Substitutions in a minibinder against the potassium binding protein Kbp

Target, bacterial Kbp: MKGLGLSIDGLSVSYNSQTDLATVRGQVQSQADKEKIVLAIGNVDHVAQVDDQMTVATPEPESKFYTVKSGDNLSKISKEYYGDPNQYNKIFEANRPLLKNADDIFPGQVLRIPA

Starting binder: QRRRYRLPAEAFYPDGEEALDEPVEVENDNEEELDALYFIVRLYRDFGLRARLVFDDDGFTLTSVPQ

Predicted structure:
Amino acid sequence: MKGLGLSIDGLSVSYNSQTDLATVRGQVQSQADKEKIVLAIGNVDHVAQVDDQMTVATPEPESKFYTVKSGDNLSKISKEYYGDPNQYNKIFEANRPLLKNADDIFPGQVLRIPA
Amino acid sequence: QRRRYRLPAEAFYPDGEEALDEPVEVENDNEEELDALYFIVRLYRDFGLRARLVFDDDGFTLTSVPQ
Repeated sequence: MKGLGLSIDGLSVSYNSQTDLATVRGQVQSQADKEKIVLAIGNVDHVAQVDDQMTVATPEPESKFYTVKSGDNLSKISKEYYGDPNQYNKIFEANRPLLKNADDIFPGQVLRIPA
Repeated sequence: QRRRYRLPAEAFYPDGEEALDEPVEVENDNEEELDALYFIVRLYRDFGLRARLVFDDDGFTLTSVPQ
């Protein structure tokens, strides 16, 4: 059981069952780490919204987020976003460990699409 | 209805201390809250973080604790 290589200070996650809102606080080193945390929390069952109150020590260009639709695979998504279906591994690596296999995506799942 | 969940001891780091050696029983009437808690606790473990759990009237808060 290894960590994900994330560095975060003071991660706090609050869940409210009346609103299905998850509020996330903490300081991360990079925008990619912030986005990984938001992605992970946003994919938790019963979490309808994420209120991201994290701060980023080193600002970076933001990734896009894509909600998987029926009939999608990472190659199709890669072609749509990068113009090249063969860059699907870039998407896969950006969404580990939520994705264990590149073929294991499901409708409704939110993926991070790195720049 | 009140429900009981057994969570792994490694998922809880009570205020001020050491990982518990035994599973922790959590009682809660809200199935959605317990389901969300289970997944978020797993995320803390996947991130390599230790967490303190506090229940509120309408939810919970997990806060990382220093190693």

All structures and changes in binding described here came from prediction, and none was measured.

The first mutant combined A36L, Y44W and D58E and gave a large predicted loss against the starting design, which remained the reference. The original residues had touched target Tyr15, Leu11, and Ser17 and Gln18, respectively. The mutant could not be placed reliably on the target, so its contacts offered no explanation.

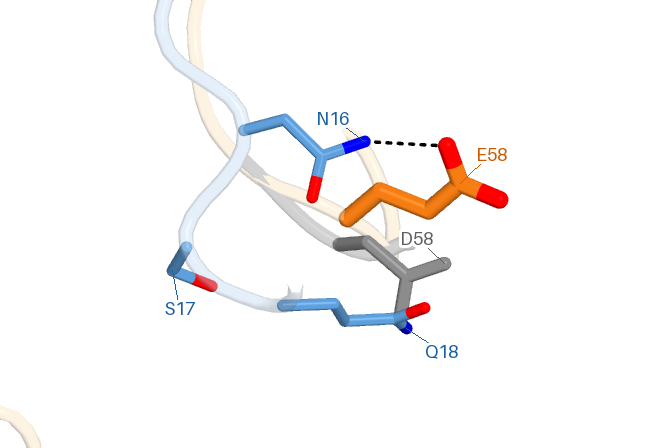
D58E beside target Asn16, Ser17 and Gln18, with the old side chain gray, the new one orange and target residues blue. Here and below, any dashes link polar atoms that lie close in one sampled model; the text goes by what most predictions agree on, which may be fewer bonds.

D35A, L49A and L62F together were expected to reduce affinity. On the binder helix, Ala35 lacked the aspartate's hydrogen bond to target His46, while loop residue 49 traded target Leu11 for Ile8. Binder Phe62 kept its backbone pairing with target Val13. The missing bond and thinner cover of target Leu11 may both have mattered.

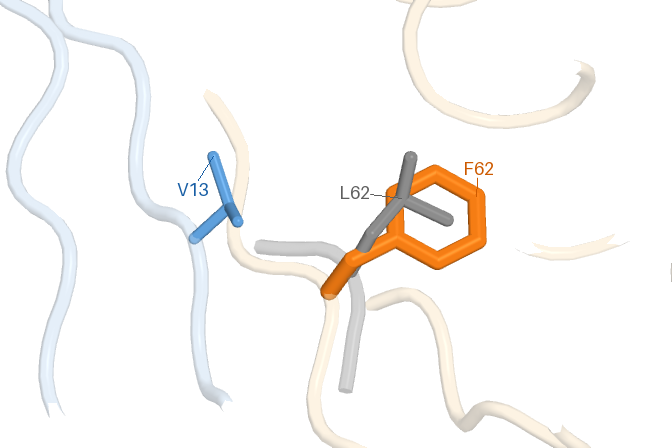
L62F beside target Val13.

A large predicted loss followed G59F with F60W, both in the binder strand that paired with the target. Phe59 rested against target Asn16, and Trp60 reached target Val13 while still holding Tyr15. These added contacts did not account for the loss.

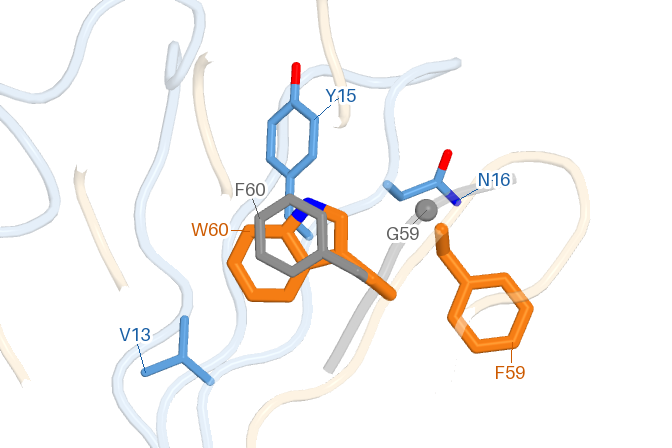
G59F and F60W with target Val13, Tyr15 and Asn16.

Y44W with T63M produced a predicted loss. Binder Trp44 spread over target Leu11, Ser12 and Val13 but lacked the tyrosine's hydrogen bond to the Leu11 backbone. Binder Met63 leaned on target Ser12. The extra packing may have been a poor exchange for that bond.

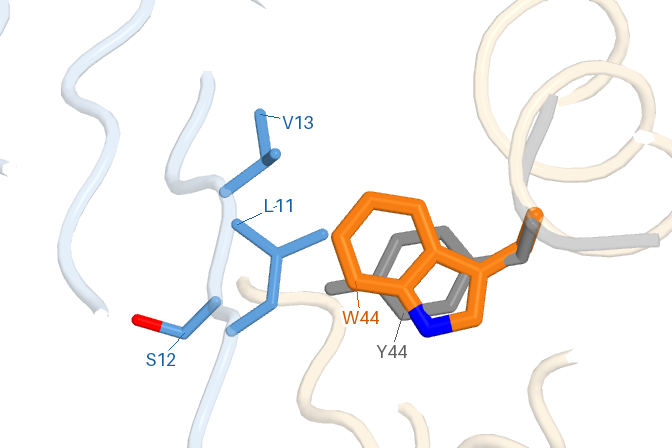
Y44W with target Leu11, Ser12 and Val13.

F39Y, Y44M and F60Y were expected to reduce affinity sharply. The new tyrosines kept the phenylalanines' contacts with target Val44 and Tyr15, and Met44 touched target Leu11 without bonding to its backbone. Possible costs were that lost bond and the placing of hydroxyls in largely nonpolar surroundings.

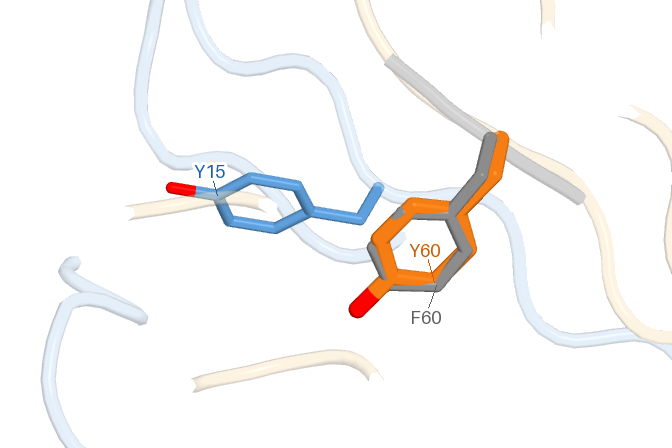
F60Y beside target Tyr15.

A36V with F47W produced a predicted gain, and this mutant became the reference. On the binder helix, Val36 stayed against target Tyr15, and Trp47 added target Ala40 to the Leu6, Leu11 and Ile37 that phenylalanine had covered. Fuller hydrophobic packing probably outweighed binder Asp35 losing its bond to target His46, though neither substitution was tested alone.

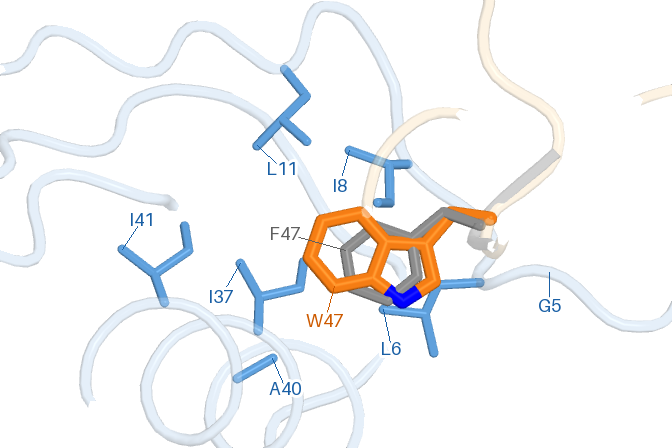
F47W among target Leu6, Leu11, Ile37 and Ala40.

E32L, F39Q and F60L brought a predicted loss. Binder Leu32 added target Tyr15 and Ser17 to its His46 contact, and Gln39 set a polar group against target Val44. The binder shifted, and its residues 58 and 60 lost their backbone bonds to target Ser17 and Tyr15, which suggested a fraying strand pair.

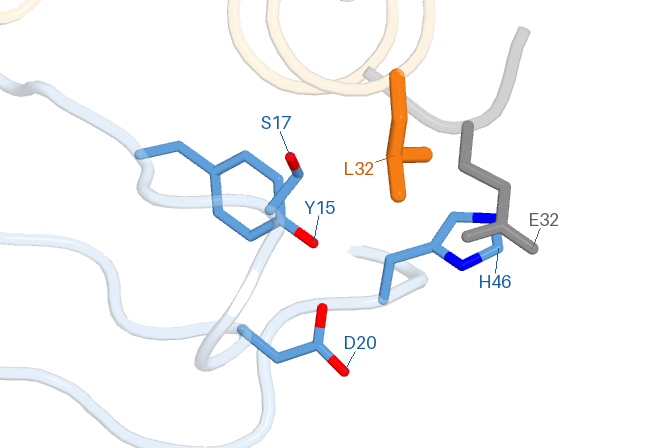
E32L with target Tyr15, Ser17, Asp20 and His46.

The mutant carrying E32R and L62W was expected to reduce affinity. Binder Arg32 gained a salt bridge to target Asp20 and a hydrogen bond to the Ser17 backbone, while binder Trp62 merely preserved the pairing with target Val13. These favorable-looking contacts left the result unexplained.

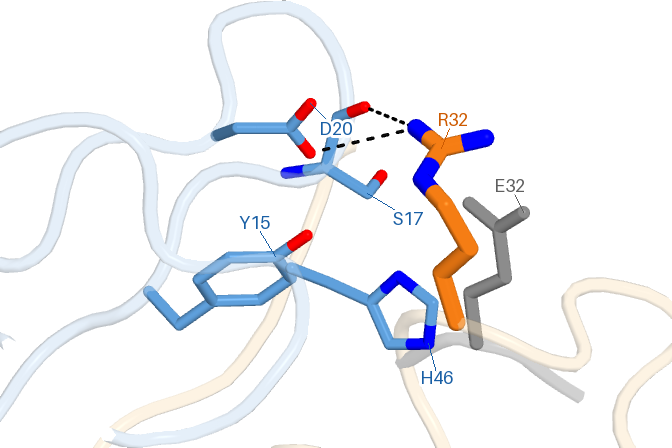
E32R with target Tyr15, Ser17, Asp20 and His46.

For I40V, L49M and L62E, the predicted loss was large. In the reference, binder Ile40 and Leu49 had lain against target Val13 and Leu11, and binder Leu62 had paired with that valine's backbone. No dependable binding arrangement emerged for the mutant. A charge at position 62 may have disturbed the strand, but this remained conjecture.

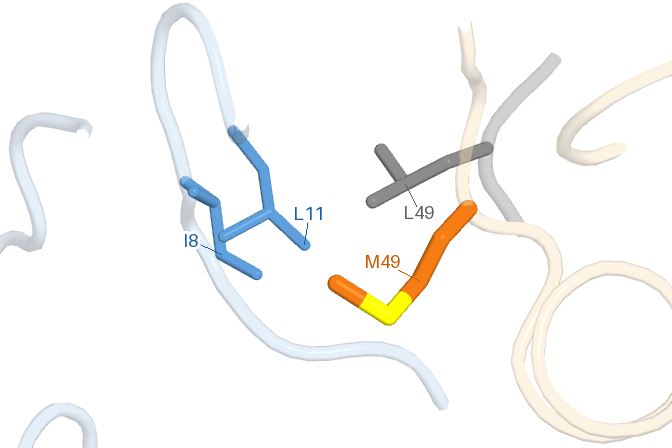
L49M, overlaid on the earlier design's pose, with target Ile8 and Leu11.

D15E, E32S and E33A left predicted affinity about the same and were not kept. Binder residue 15 had no lasting target contact, Ser32 only grazed target His46, and Ala33 stayed on target Tyr15 but lost the hydrogen bond to Ser17. Neither original glutamate appeared essential.

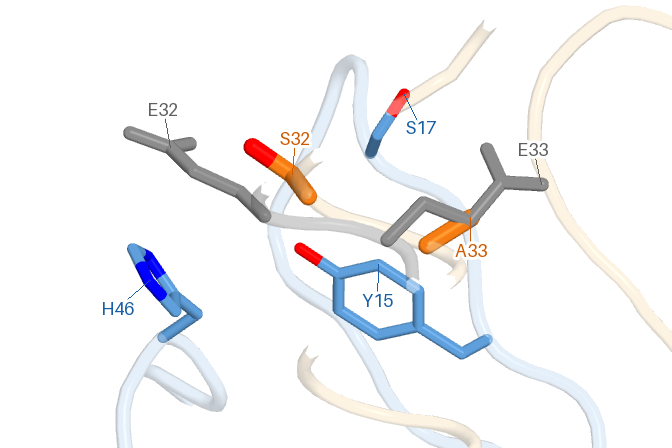
E32S and E33A with target Tyr15, Ser17 and His46.

R3F, E18R and V41A were expected to enhance affinity, and all were carried into the new reference. They sat in the binder's first strand, a loop and the helix, and none touched the target consistently before or after. Binder Thr61 gained packing against target Ser14, but the contacts explained little. An indirect effect through the binder's fold was possible.

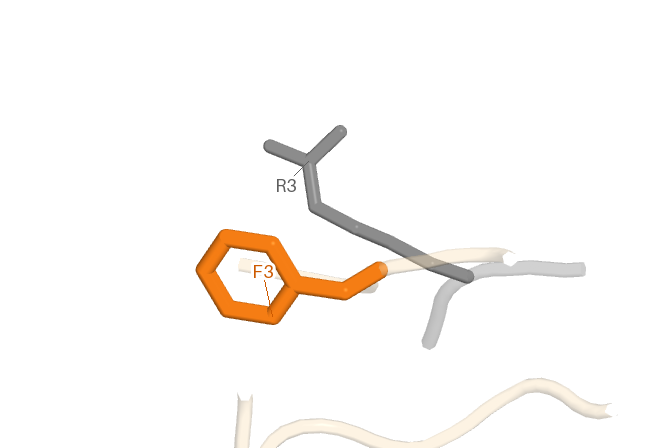
R3F, with no target residue near enough to be drawn.

D46R with S64E gave a predicted loss. Binder Arg46 only brushed target Leu4. Glu64 kept the serine's bonds to target Leu11 and added one to Gly10, but it approached target Asp9, where repulsion may have outweighed the addition. Binder Glu33 also lost its bond to target Ser17.

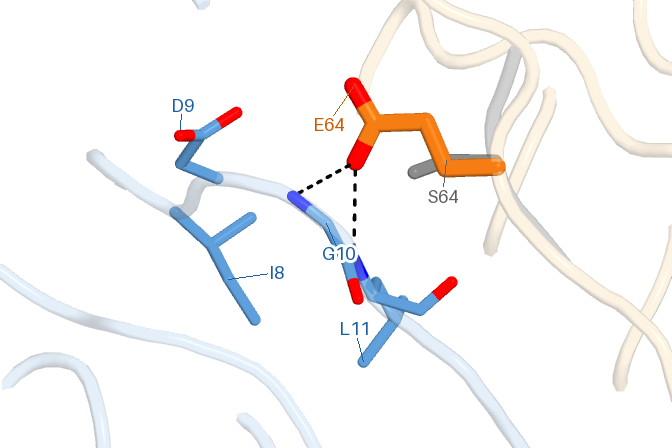
S64E with target Ile8, Asp9, Gly10 and Leu11.

Combining E32P, F60M and L62W led to a large predicted loss. The new residues still met target His46, Tyr15 and Val13, respectively. However, binder Asp58 lost its backbone bonds to target Ser17 and binder Val36 left target Val47, so the damage seemed to spread beyond the substituted sites.

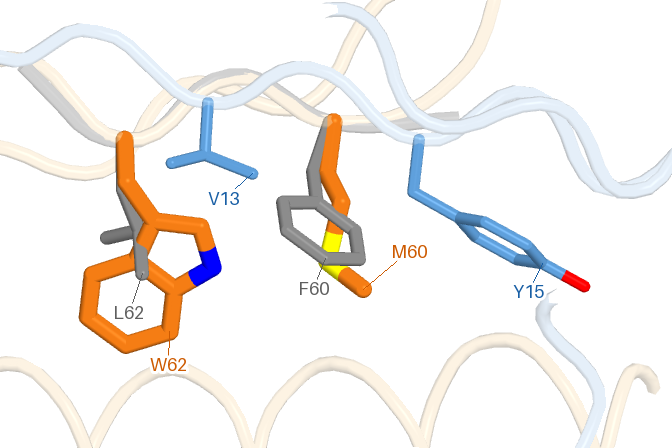
F60M and L62W with target Val13 and Tyr15.

G59N with S64A made no appreciable predicted difference, and the reference stood. Binder Asn59 gained a hydrogen bond to target Asn16. Ala64 lost the serine's side-chain bond to target Leu11 but kept the backbone pairing and touched target Gly10. These changes may have offset one another.

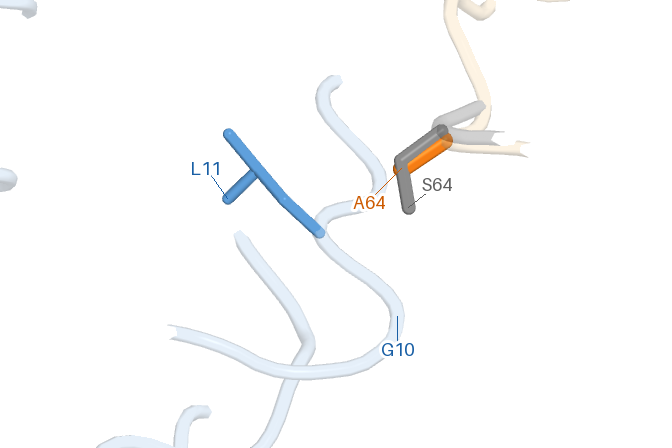
S64A with target Gly10 and Leu11.

D35N, V36L and L43Y were expected to reduce affinity greatly. Binder Asn35 made no regular contact, and Leu36 touched target Tyr15, Val44 and Val47, as valine did in the reference. Binder Tyr43 bonded to the backbone of target Ala40 but gave up Ile41. The larger side chains may have seated the helix less well.

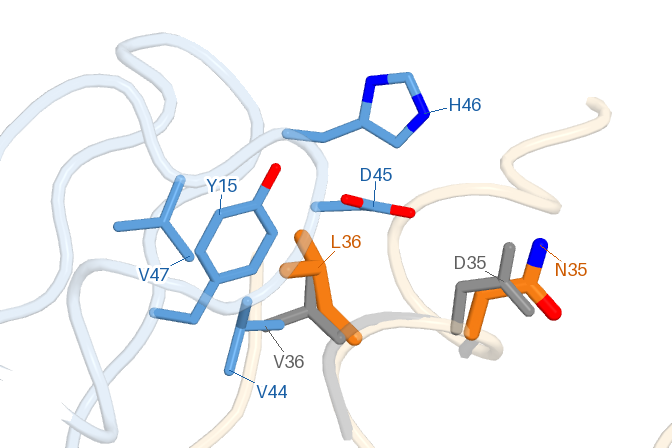
V36L and D35N with target Tyr15, Val44, His46 and Val47.

A predicted loss came from L43M with Y44V. Binder Met43 held target Ala40 but no longer Ile41, and the short valine lost the tyrosine's hydrogen bond to target Leu11 and its contact with Val13. Binder Trp47 also slipped off target Ala40, consistent with looser packing along the helix.

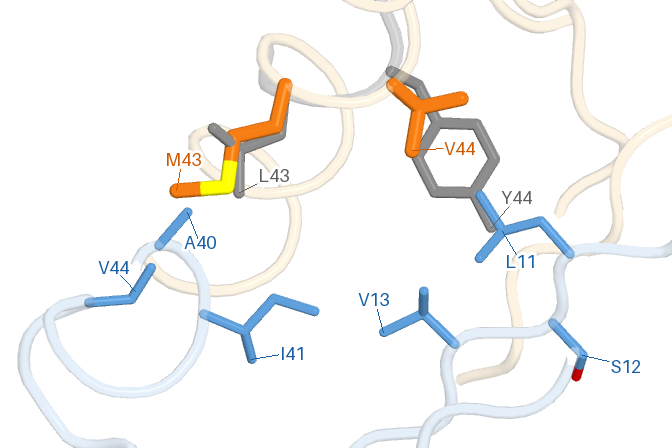
L43M and Y44V with target Leu11, Val13, Ala40 and Ile41.

E32D with S64G was expected to reduce affinity. Binder Asp32 stayed on target His46 and no longer lay close to the like charge of Asp20. Gly64 retained only the backbone pairing with target Leu11. Since alanine had been tolerated there, lost packing or added flexibility seemed likelier causes than the missing hydroxyl.

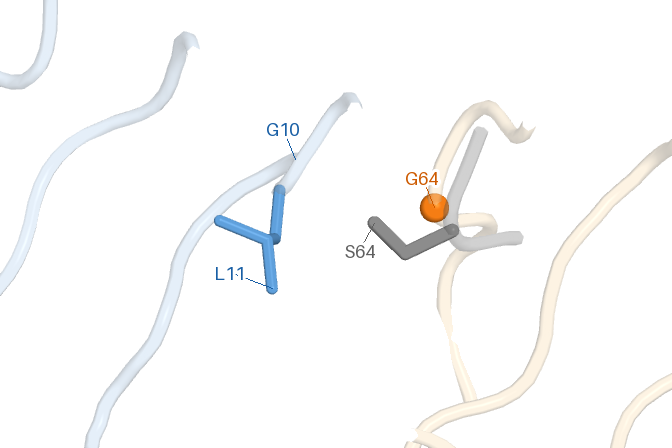
S64G with target Gly10 and Leu11.

With E33V and I40W, predicted affinity was essentially unchanged, and neither was retained. Binder Val33 lost the hydrogen bond to target Ser17. Where isoleucine had touched only target Val13, Trp40 also reached target Ser14, Tyr15, Ala22 and Ile41, bonding to the backbone of the last. The site apparently had room for bulk.

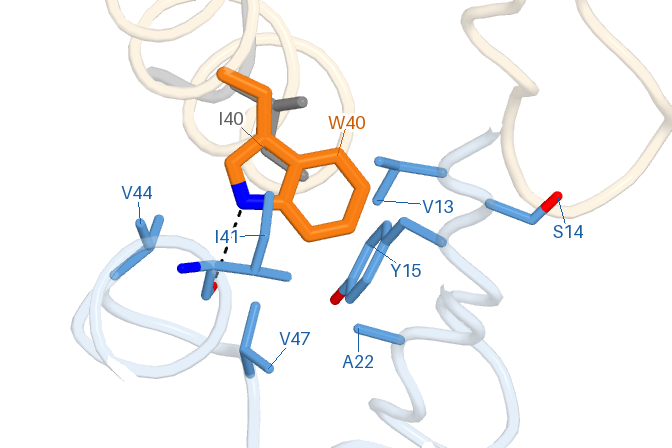
I40W with target Val13, Ser14, Tyr15, Ala22 and Ile41.

I40L, D46I and D58N resulted in a predicted loss. Binder Leu40 added target Ile41, Ile46 skimmed target Leu4, and Asn58 reproduced the aspartate's contacts with target Ser17 and Gln18. No cause was evident in the contacts.

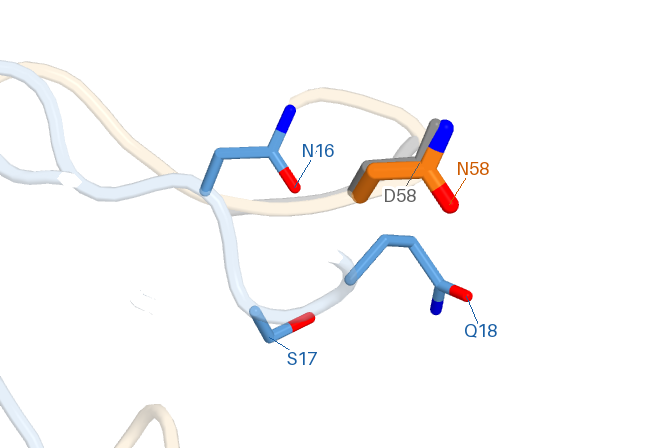
D58N with target Asn16, Ser17 and Gln18.

The best design carried R3F, E18R, A36V, V41A and F47W, with a confidently modelled interface and a large predicted gain over the start.

Final binder: QRFRYRLPAEAFYPDGERALDEPVEVENDNEEELDVLYFIARLYRDWGLRARLVFDDDGFTLTSVPQ

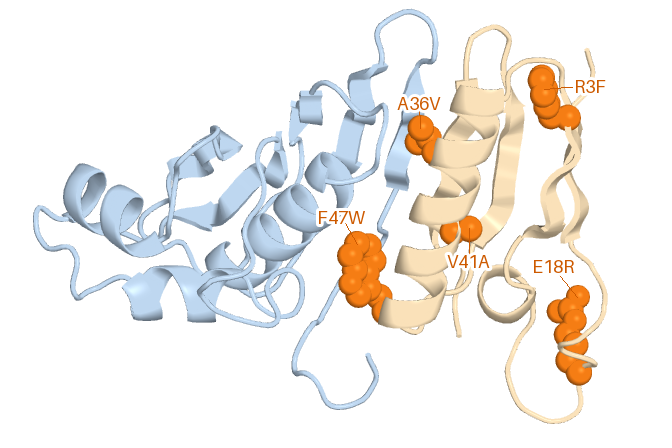
The whole final complex, with the target pale blue, the binder pale orange and side chains that differ from the start as orange spheres.

Overall, the predictions favored a binder that paired its backbone at positions 58, 60, 62 and 64 with target Ser17, Tyr15, Val13 and Leu11, and laid a hydrophobic helix alongside. On that helix they favored a compact valine at 36 against target Tyr15, phenylalanine at 39 on target Val44, a nonpolar residue at 40 over target Val13, and leucine at 43 across target Ala40 and Ile41. Tyrosine at 44 supplied a hydrogen bond to the target Leu11 backbone, and tryptophan at 47 covered the patch around target Leu6 and Ile37. Position 64 accepted serine or alanine, and positions 32 and 33 tolerated small uncharged residues.

The predictions disfavored every mutant that replaced binder Phe39, Leu43, Tyr44, Leu49, Asp58, Phe60 or Leu62, as well as those with leucine at 36, or glycine or glutamate at 64, near target Asp9. Because substitutions always came in groups, these preferences were inferences. Extra contacts alone were a poor guide to predicted affinity, and keeping the strand pairing and helix packing intact appeared the safer course.